# Reshaping a minibinder against ribonuclease VapC

The starting design is a helical, 76-residue minibinder that lays its second helix across a largely helical surface of ribonuclease VapC from Pseudomonadota.

Target sequence: MRVVDSSAWIEWLTQGPAADRLQGEMPARTECIVPTIVQLELAKWLERERDEEAVDSFFAYTATCIIAPLDTALARRAAEISAKHKLALADAIIYATAELHNADVLTLDAHFKDLDRVVYFSREQ

Starting binder: MSEEEIEKAFIEFLKAELIEKGRSPRSVRIELRIMYLFFQNGAYEVLAKVIKKVVKKKKNKPLKKAAEEIIEILQQ

Predicted starting complex, target first:
Amino acid sequence: MRVVDSSAWIEWLTQGPAADRLQGEMPARTECIVPTIVQLELAKWLERERDEEAVDSFFAYTATCIIAPLDTALARRAAEISAKHKLALADAIIYATAELHNADVLTLDAHFKDLDRVVYFSREQ
Amino acid sequence: MSEEEIEKAFIEFLKAELIEKGRSPRSVRIELRIMYLFFQNGAYEVLAKVIKKVVKKKKNKPLKKAAEEIIEILQQ
Repeated sequence: MRVVDSSAWIEWLTQGPAADRLQGEMPARTECIVPTIVQLELAKWLERERDEEAVDSFFAYTATCIIAPLDTALARRAAEISAKHKLALADAIIYATAELHNADVLTLDAHFKDLDRVVYFSREQ
Repeated sequence: MSEEEIEKAFIEFLKAELIEKGRSPRSVRIELRIMYLFFQNGAYEVLAKVIKKVVKKKKNKPLKKAAEEIIEILQQ
């Protein structure tokens, strides 16, 4: 079980420098947990392409995965994680989502780098 | 013809179509990478629905025919 952070989605979708290394780490759809905050971030990013079809296609794919909405229980846990690990709210929601699903976080965001449950990739490697 | 060869042909056809529409190379790559997620992860029924919805409003008969062939393969 794995949460793919927005930075990892973007790197893979743009075929960035780390994309080939990410390929082996991208989860199968039945093991891919998708926080709705990640859907929000990807929708905003994909809209910059001025292509609603790309947003619709990405959302259709993530609908075949395990969608994790920001509900009351997740919000409470994310607040604790944000304070404990000094994470921004979005990152705390992502981390809390992974924790509740007994999953890890695949990311290129250095704010996660030294936390448990994190598979971190730098673009430079 | 193998399914992988048909997939590659359809992806290359979509790439050409999007370039003809004046989309940026980056935008084309992102859209093709999204379609690749469906193939790579075996989400064929959902991909078939996405393709069918996208081509429904198009008037390009060769594209519609190619899309129908791919949809048929994806729904086996």

The binder's Ile30, Ile34, Leu37 and Phe38 cover a hydrophobic patch that includes VapC's Trp9, Trp12, Trp45, Phe58 and Tyr61. At one end, binder Arg23 and Arg26 pair with acidic side chains; at the other, binder Asn41 meets target Arg29.

All structures and binding outcomes here are computer predictions, not measurements. Each step makes one edit to the baseline, the best binder so far.

## 1. What does p.Gly42Leu do in the loop?

Binder Gly42, just past helix 2, only grazes target Arg29. With leucine, the design ranks worse. The new side chain finds no lasting partner, and the loop may prefer glycine's flexibility.

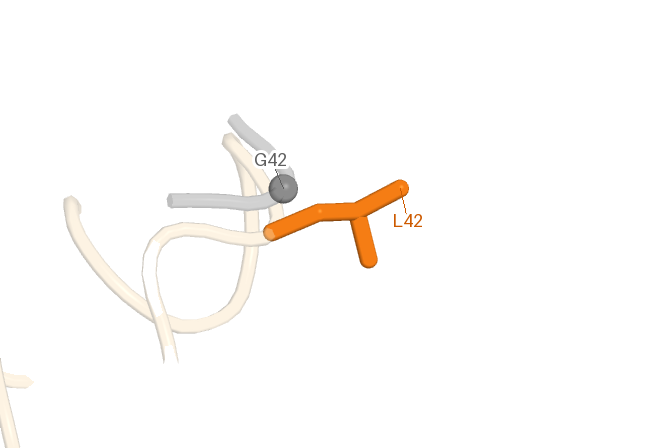
The p.Gly42Leu site, with the old residue gray and the new orange; target residues, when drawn in close-ups, are blue. Throughout, dashed lines are the polar contacts of just the one model drawn; a bond that most other predictions lack is treated as absent in the text.

## 2. Does p.Leu37Val suit the aromatic patch?

From helix 2, Leu37 nestles against target Trp9, Trp12 and Tyr61. Valine comes out far behind in the prediction. No reliable pose emerges, perhaps because valine has less reach and its branching near the backbone suits helices poorly.

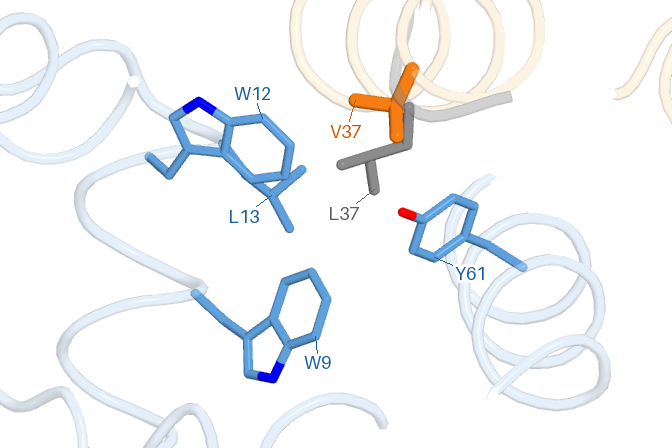
The p.Leu37Val edit beside target Trp9, Trp12, Leu13 and Tyr61.

## 3. How about a polar residue, with p.Leu37Ser?

This edit swaps the same ring-facing leucine for a small side chain bearing a hydroxyl. It is predicted to impair binding severely, and the binder cannot be placed with confidence. Serine probably sacrifices both hydrophobic packing and helix stability.

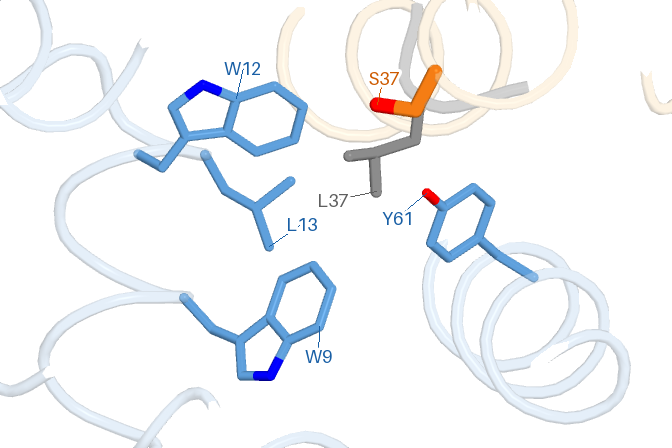
The p.Leu37Ser edit with target Trp9, Trp12, Leu13 and Tyr61.

## 4. Can a ring serve in p.Arg33His?

Arg33 on helix 2 lies along target Trp12, Leu13 and Gln15 and hydrogen-bonds to Trp12's backbone. The modelled interaction gets weaker with histidine. It keeps those neighbours but bonds to Gln15 instead, suggesting that the backbone bond is worth more.

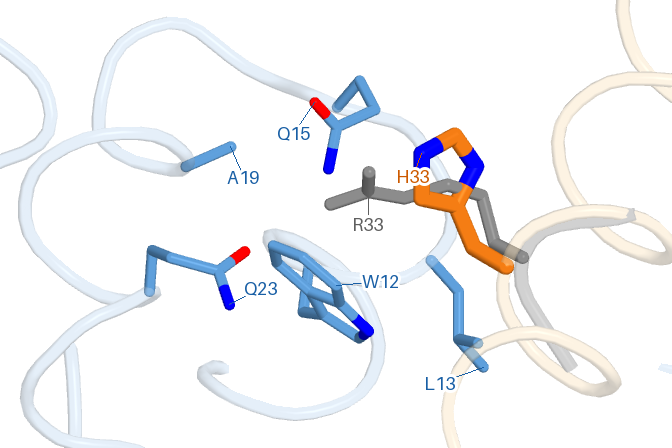
Target Trp12, Leu13 and Gln15 around p.Arg33His.

## 5. What follows from p.Phe38His?

Phe38, also on helix 2, rests on target Ala60 and Tyr61. The edit ranks worse. Histidine retains both contacts and adds a hydrogen bond to target Ser57's backbone, while the start of the helix engages target Arg50. These contacts do not readily explain the drop.

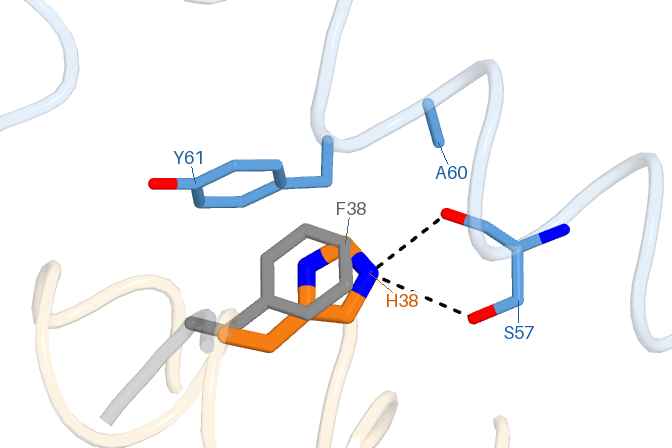
The p.Phe38His edit near target Ser57, Ala60 and Tyr61.

## 6. Does shape matter in p.Ile34Leu?

Midway along helix 2, Ile34 fits against target Leu13, Ala54, Ser57 and Phe58. Its isomer comes out behind in the prediction. Leucine loses Ser57, and binder Val46 leaves target Thr64, so the different branching may shift how the binder sits.

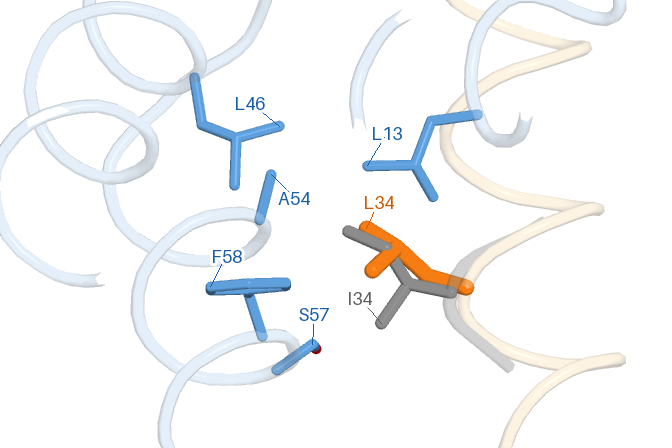
Target Leu13, Ala54, Ser57 and Phe58 around p.Ile34Leu.

## 7. What does one more carbon do in p.Val54Ile?

Val54 on helix 3 hardly reaches target Glu53. Isoleucine is predicted to improve binding and joins the baseline. It packs against Glu53, while binder Arg23 gains a salt bridge to that residue and binder Ser27 hydrogen-bonds to target Asp51. The extra bulk plausibly settles the binder against this acidic edge.

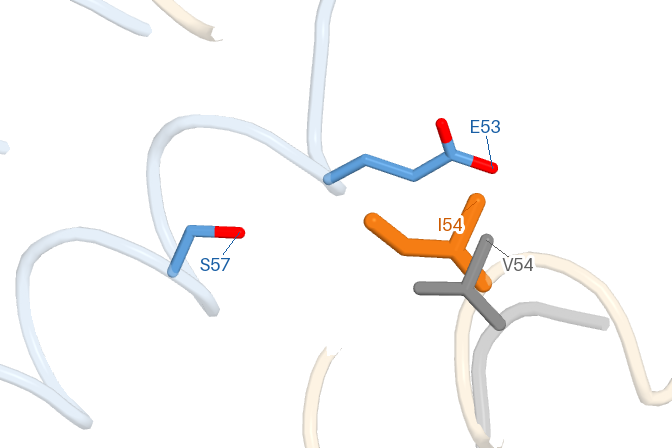
The p.Val54Ile edit beside target Glu53 and Ser57.

## 8. How does p.Phe38His fare alongside Ile54?

Histidine again replaces the phenylalanine touching target Ala60 and Tyr61. This time the design ranks better, and the baseline now carries both edits.

His38 keeps Tyr61. Binder Leu37 gains target Phe58, binder Val46 reaches target Ala60, and binder Gly42's backbone bonds to target Arg29, although binder Asn41 loses a bond to that arginine's backbone. The smaller ring may allow closer seating, apparently only once Ile54 is present.

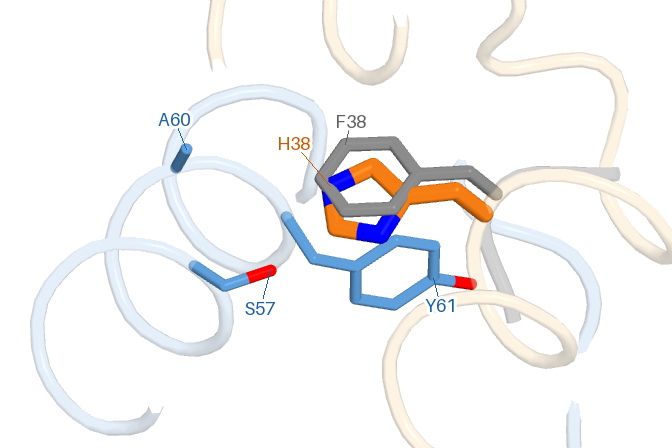
Target Ser57, Ala60 and Tyr61 around p.Phe38His.

## 9. How is the charge of p.Ser27Glu received?

Early in helix 2, Ser27 just brushes target Glu49. Glutamate makes the modelled interaction much weaker. Its backbone bonds to target Arg50, while distant contacts with target Gln23 and Arg29 are lost. Repulsion from the acidic edge, or simple crowding, may tilt the helix.

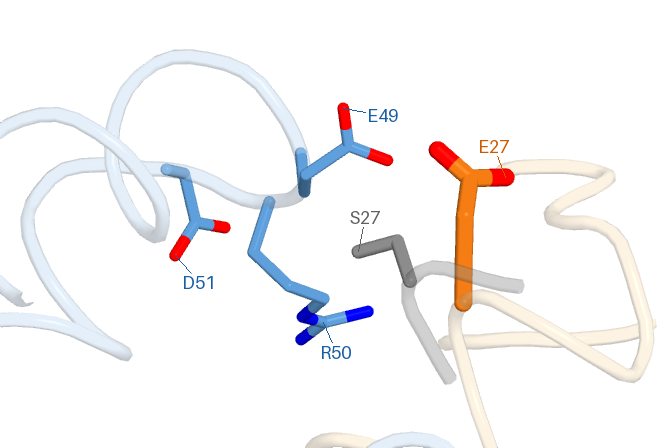
The p.Ser27Glu edit near target Glu49, Arg50 and Asp51.

## 10. What changes with p.Arg23His?

From the loop before helix 2, Arg23 forms salt bridges with target Asp51 and Glu53. The variant ranks far worse. Histidine trades both bridges for a hydrogen bond to target Arg50, probably because it is shorter and mostly uncharged.

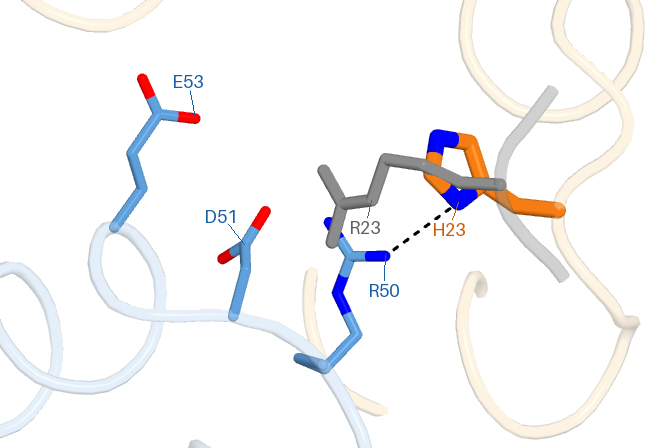
Target Arg50, Asp51 and Glu53 around p.Arg23His.

## 11. Does an aromatic fit at p.Lys58Tyr?

Lys58, in a binder loop, makes its own salt bridge to target Glu53. Tyrosine comes out well behind in the prediction. It holds no consistent target contact, which points to the lost charge pairing as the cause.

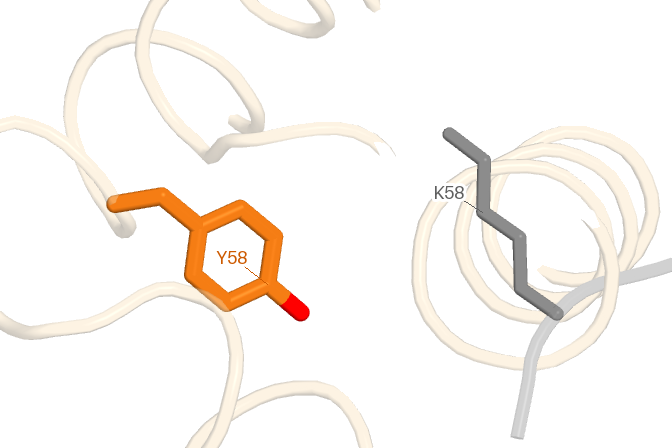
The p.Lys58Tyr edit, with the old binder overlaid on the new pose.

## 12. What does p.Leu37Ser do on this baseline?

Binder Leu37 now touches target Phe58 as well as Trp9, Trp12 and Tyr61. Serine again ranks far worse and leaves the binder's placement uncertain. The retained edits seem unable to offset a polar residue in this hydrophobic spot.

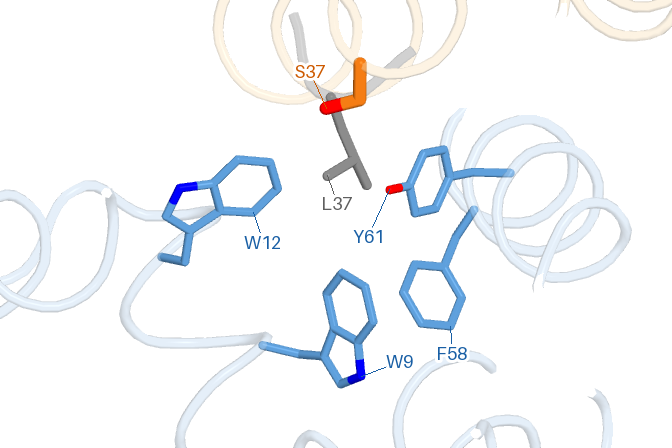
The p.Leu37Ser edit among target Trp9, Trp12, Phe58 and Tyr61.

## 13. And a methyl group, with p.Leu37Ala?

Here the leucine in that aromatic cluster is trimmed to alanine. The edit is predicted to impair binding, though less severely than serine. Alanine still touches target Trp12 and Tyr61 but misses Trp9 and Phe58. It favors helices more than valine or serine does, which may preserve the pose despite the thinner packing.

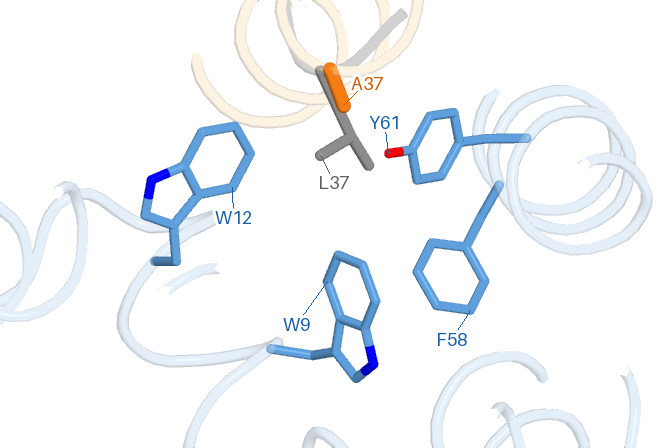
Target Trp9, Trp12, Phe58 and Tyr61 around p.Leu37Ala.

## 14. What comes of going nonpolar with p.Arg33Leu?

Binder Arg33 combines its bond to target Trp12's backbone with packing against Trp12, Leu13 and Gln15. Leucine falls far behind in the prediction, with no convincing bound arrangement. As with histidine, the likely shortfall is in reach and hydrogen bonding to the backbone.

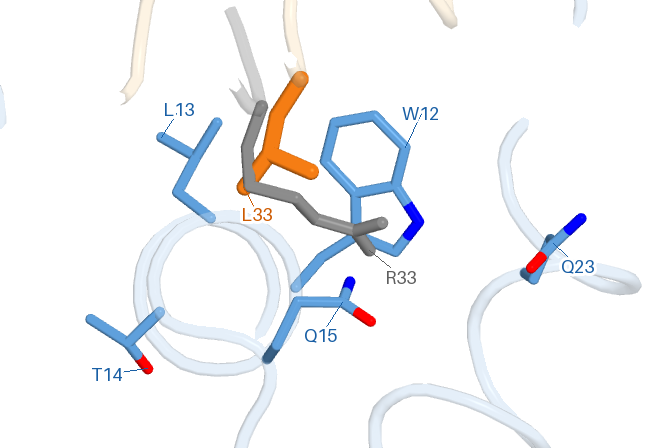
The p.Arg33Leu edit beside target Trp12, Leu13 and Gln15.

## 15. How does the loop take p.Ala43Trp?

Binder Ala43 sits against target Arg29. With tryptophan, the modelled interaction gets far weaker. The ring keeps Arg29 and adds target Thr64, but binder Gln40 and Asn41 lose hydrogen bonds, as though its bulk pries that end of helix 2 away.

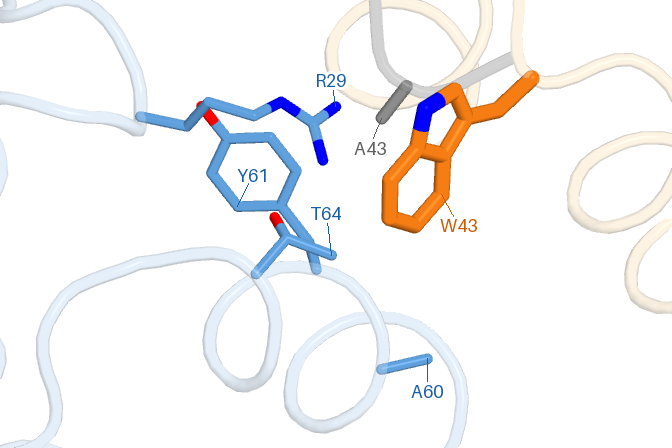
Target Arg29, Ala60, Tyr61 and Thr64 around p.Ala43Trp.

## 16. What does a longer reach bring in p.Ser27Tyr?

Binder Ser27 makes only glancing contact with target Glu49. Tyrosine ranks much worse. It packs against target Glu49 and Asp51, but binder Leu37 loses target Phe58, and binder Gly42 and Ala43 release target Arg29. Since glutamate also fares badly here, size may matter beyond charge.

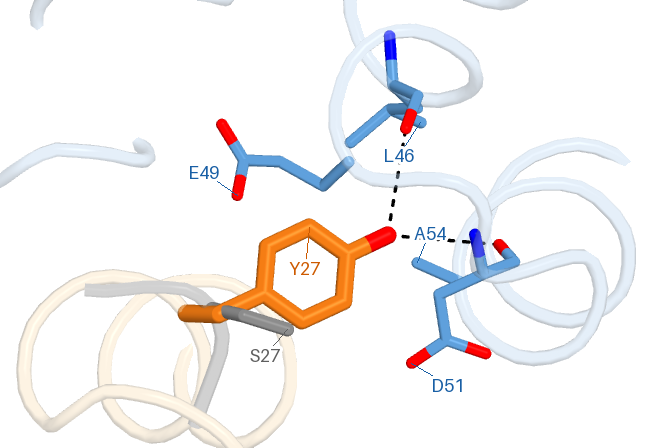
The p.Ser27Tyr edit near target Leu46, Glu49, Asp51 and Ala54.

## 17. What happens when p.Glu17Gly removes a charge?

Glu17 on helix 1 lies near target Glu53, another negative charge. The edit is predicted to impair binding greatly. Glycine has no stable target partner, and contacts with target Gln23, Arg29 and Ala54 disappear elsewhere. A loosened helix 1 may outweigh any relief from repulsion.

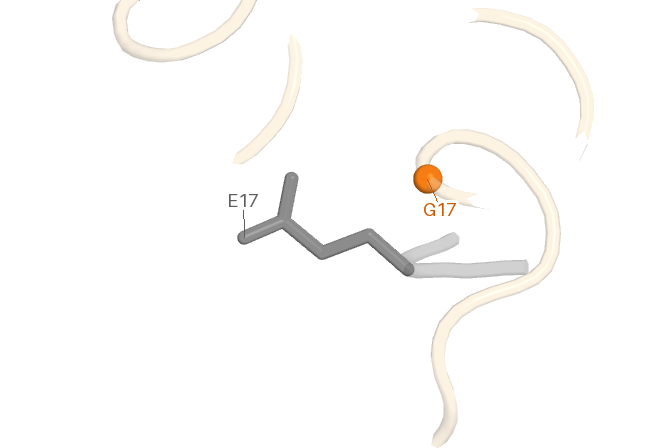
The p.Glu17Gly edit, with the old binder superimposed on the new pose.

## 18. How does p.Asn41Trp sit at the helix tip?

Asn41 ends helix 2, touching target Arg29 and Tyr61 and hydrogen-bonding to both, to Arg29 through its own backbone. Tryptophan ranks far worse, and no dependable pose results. The large ring probably cannot reproduce this compact polar fit.

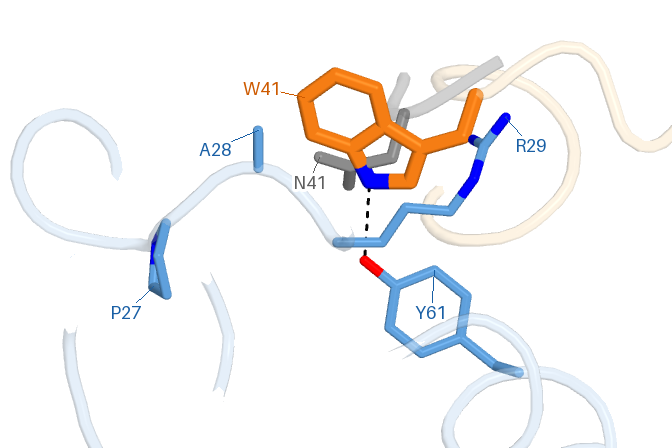
Target Pro27, Ala28, Arg29 and Tyr61 around p.Asn41Trp.

## What does VapC want from a binder?

The best design carries p.Val54Ile and p.Phe38His. It ranks far better than the start, and its interface is predicted with confidence.

Final binder: MSEEEIEKAFIEFLKAELIEKGRSPRSVRIELRIMYLHFQNGAYEVLAKVIKKIVKKKKNKPLKKAAEEIIEILQQ

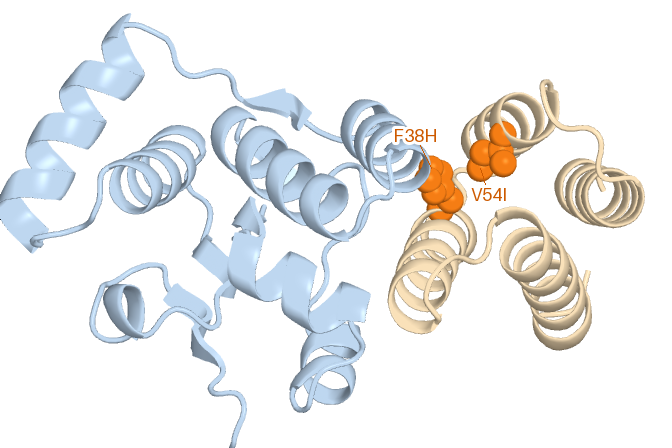
The final complex, with the target pale blue, the binder pale orange and the side chains changed from the start as orange spheres.

The predictions favor a helix with precisely shaped hydrophobic side chains at its centre: leucine at binder position 37 for VapC's aromatic cluster, and isoleucine at 34 beside it. Hydrogen bonds flank this core, from the binder's long Arg33 to the backbone of target Trp12 and from its compact Asn41 to target Arg29 and Tyr61.

At the target's acidic edge, they favor positive charges at binder positions 23 and 58, along with isoleucine at 54. Histidine at 38 is preferred only in company with that isoleucine.

The modelled results argue against bulk at binder positions 27, 41, 42 and 43, against glycine at 17, and against shortening Leu37 or Arg33. An added contact tends to be a poor trade when established ones elsewhere come apart.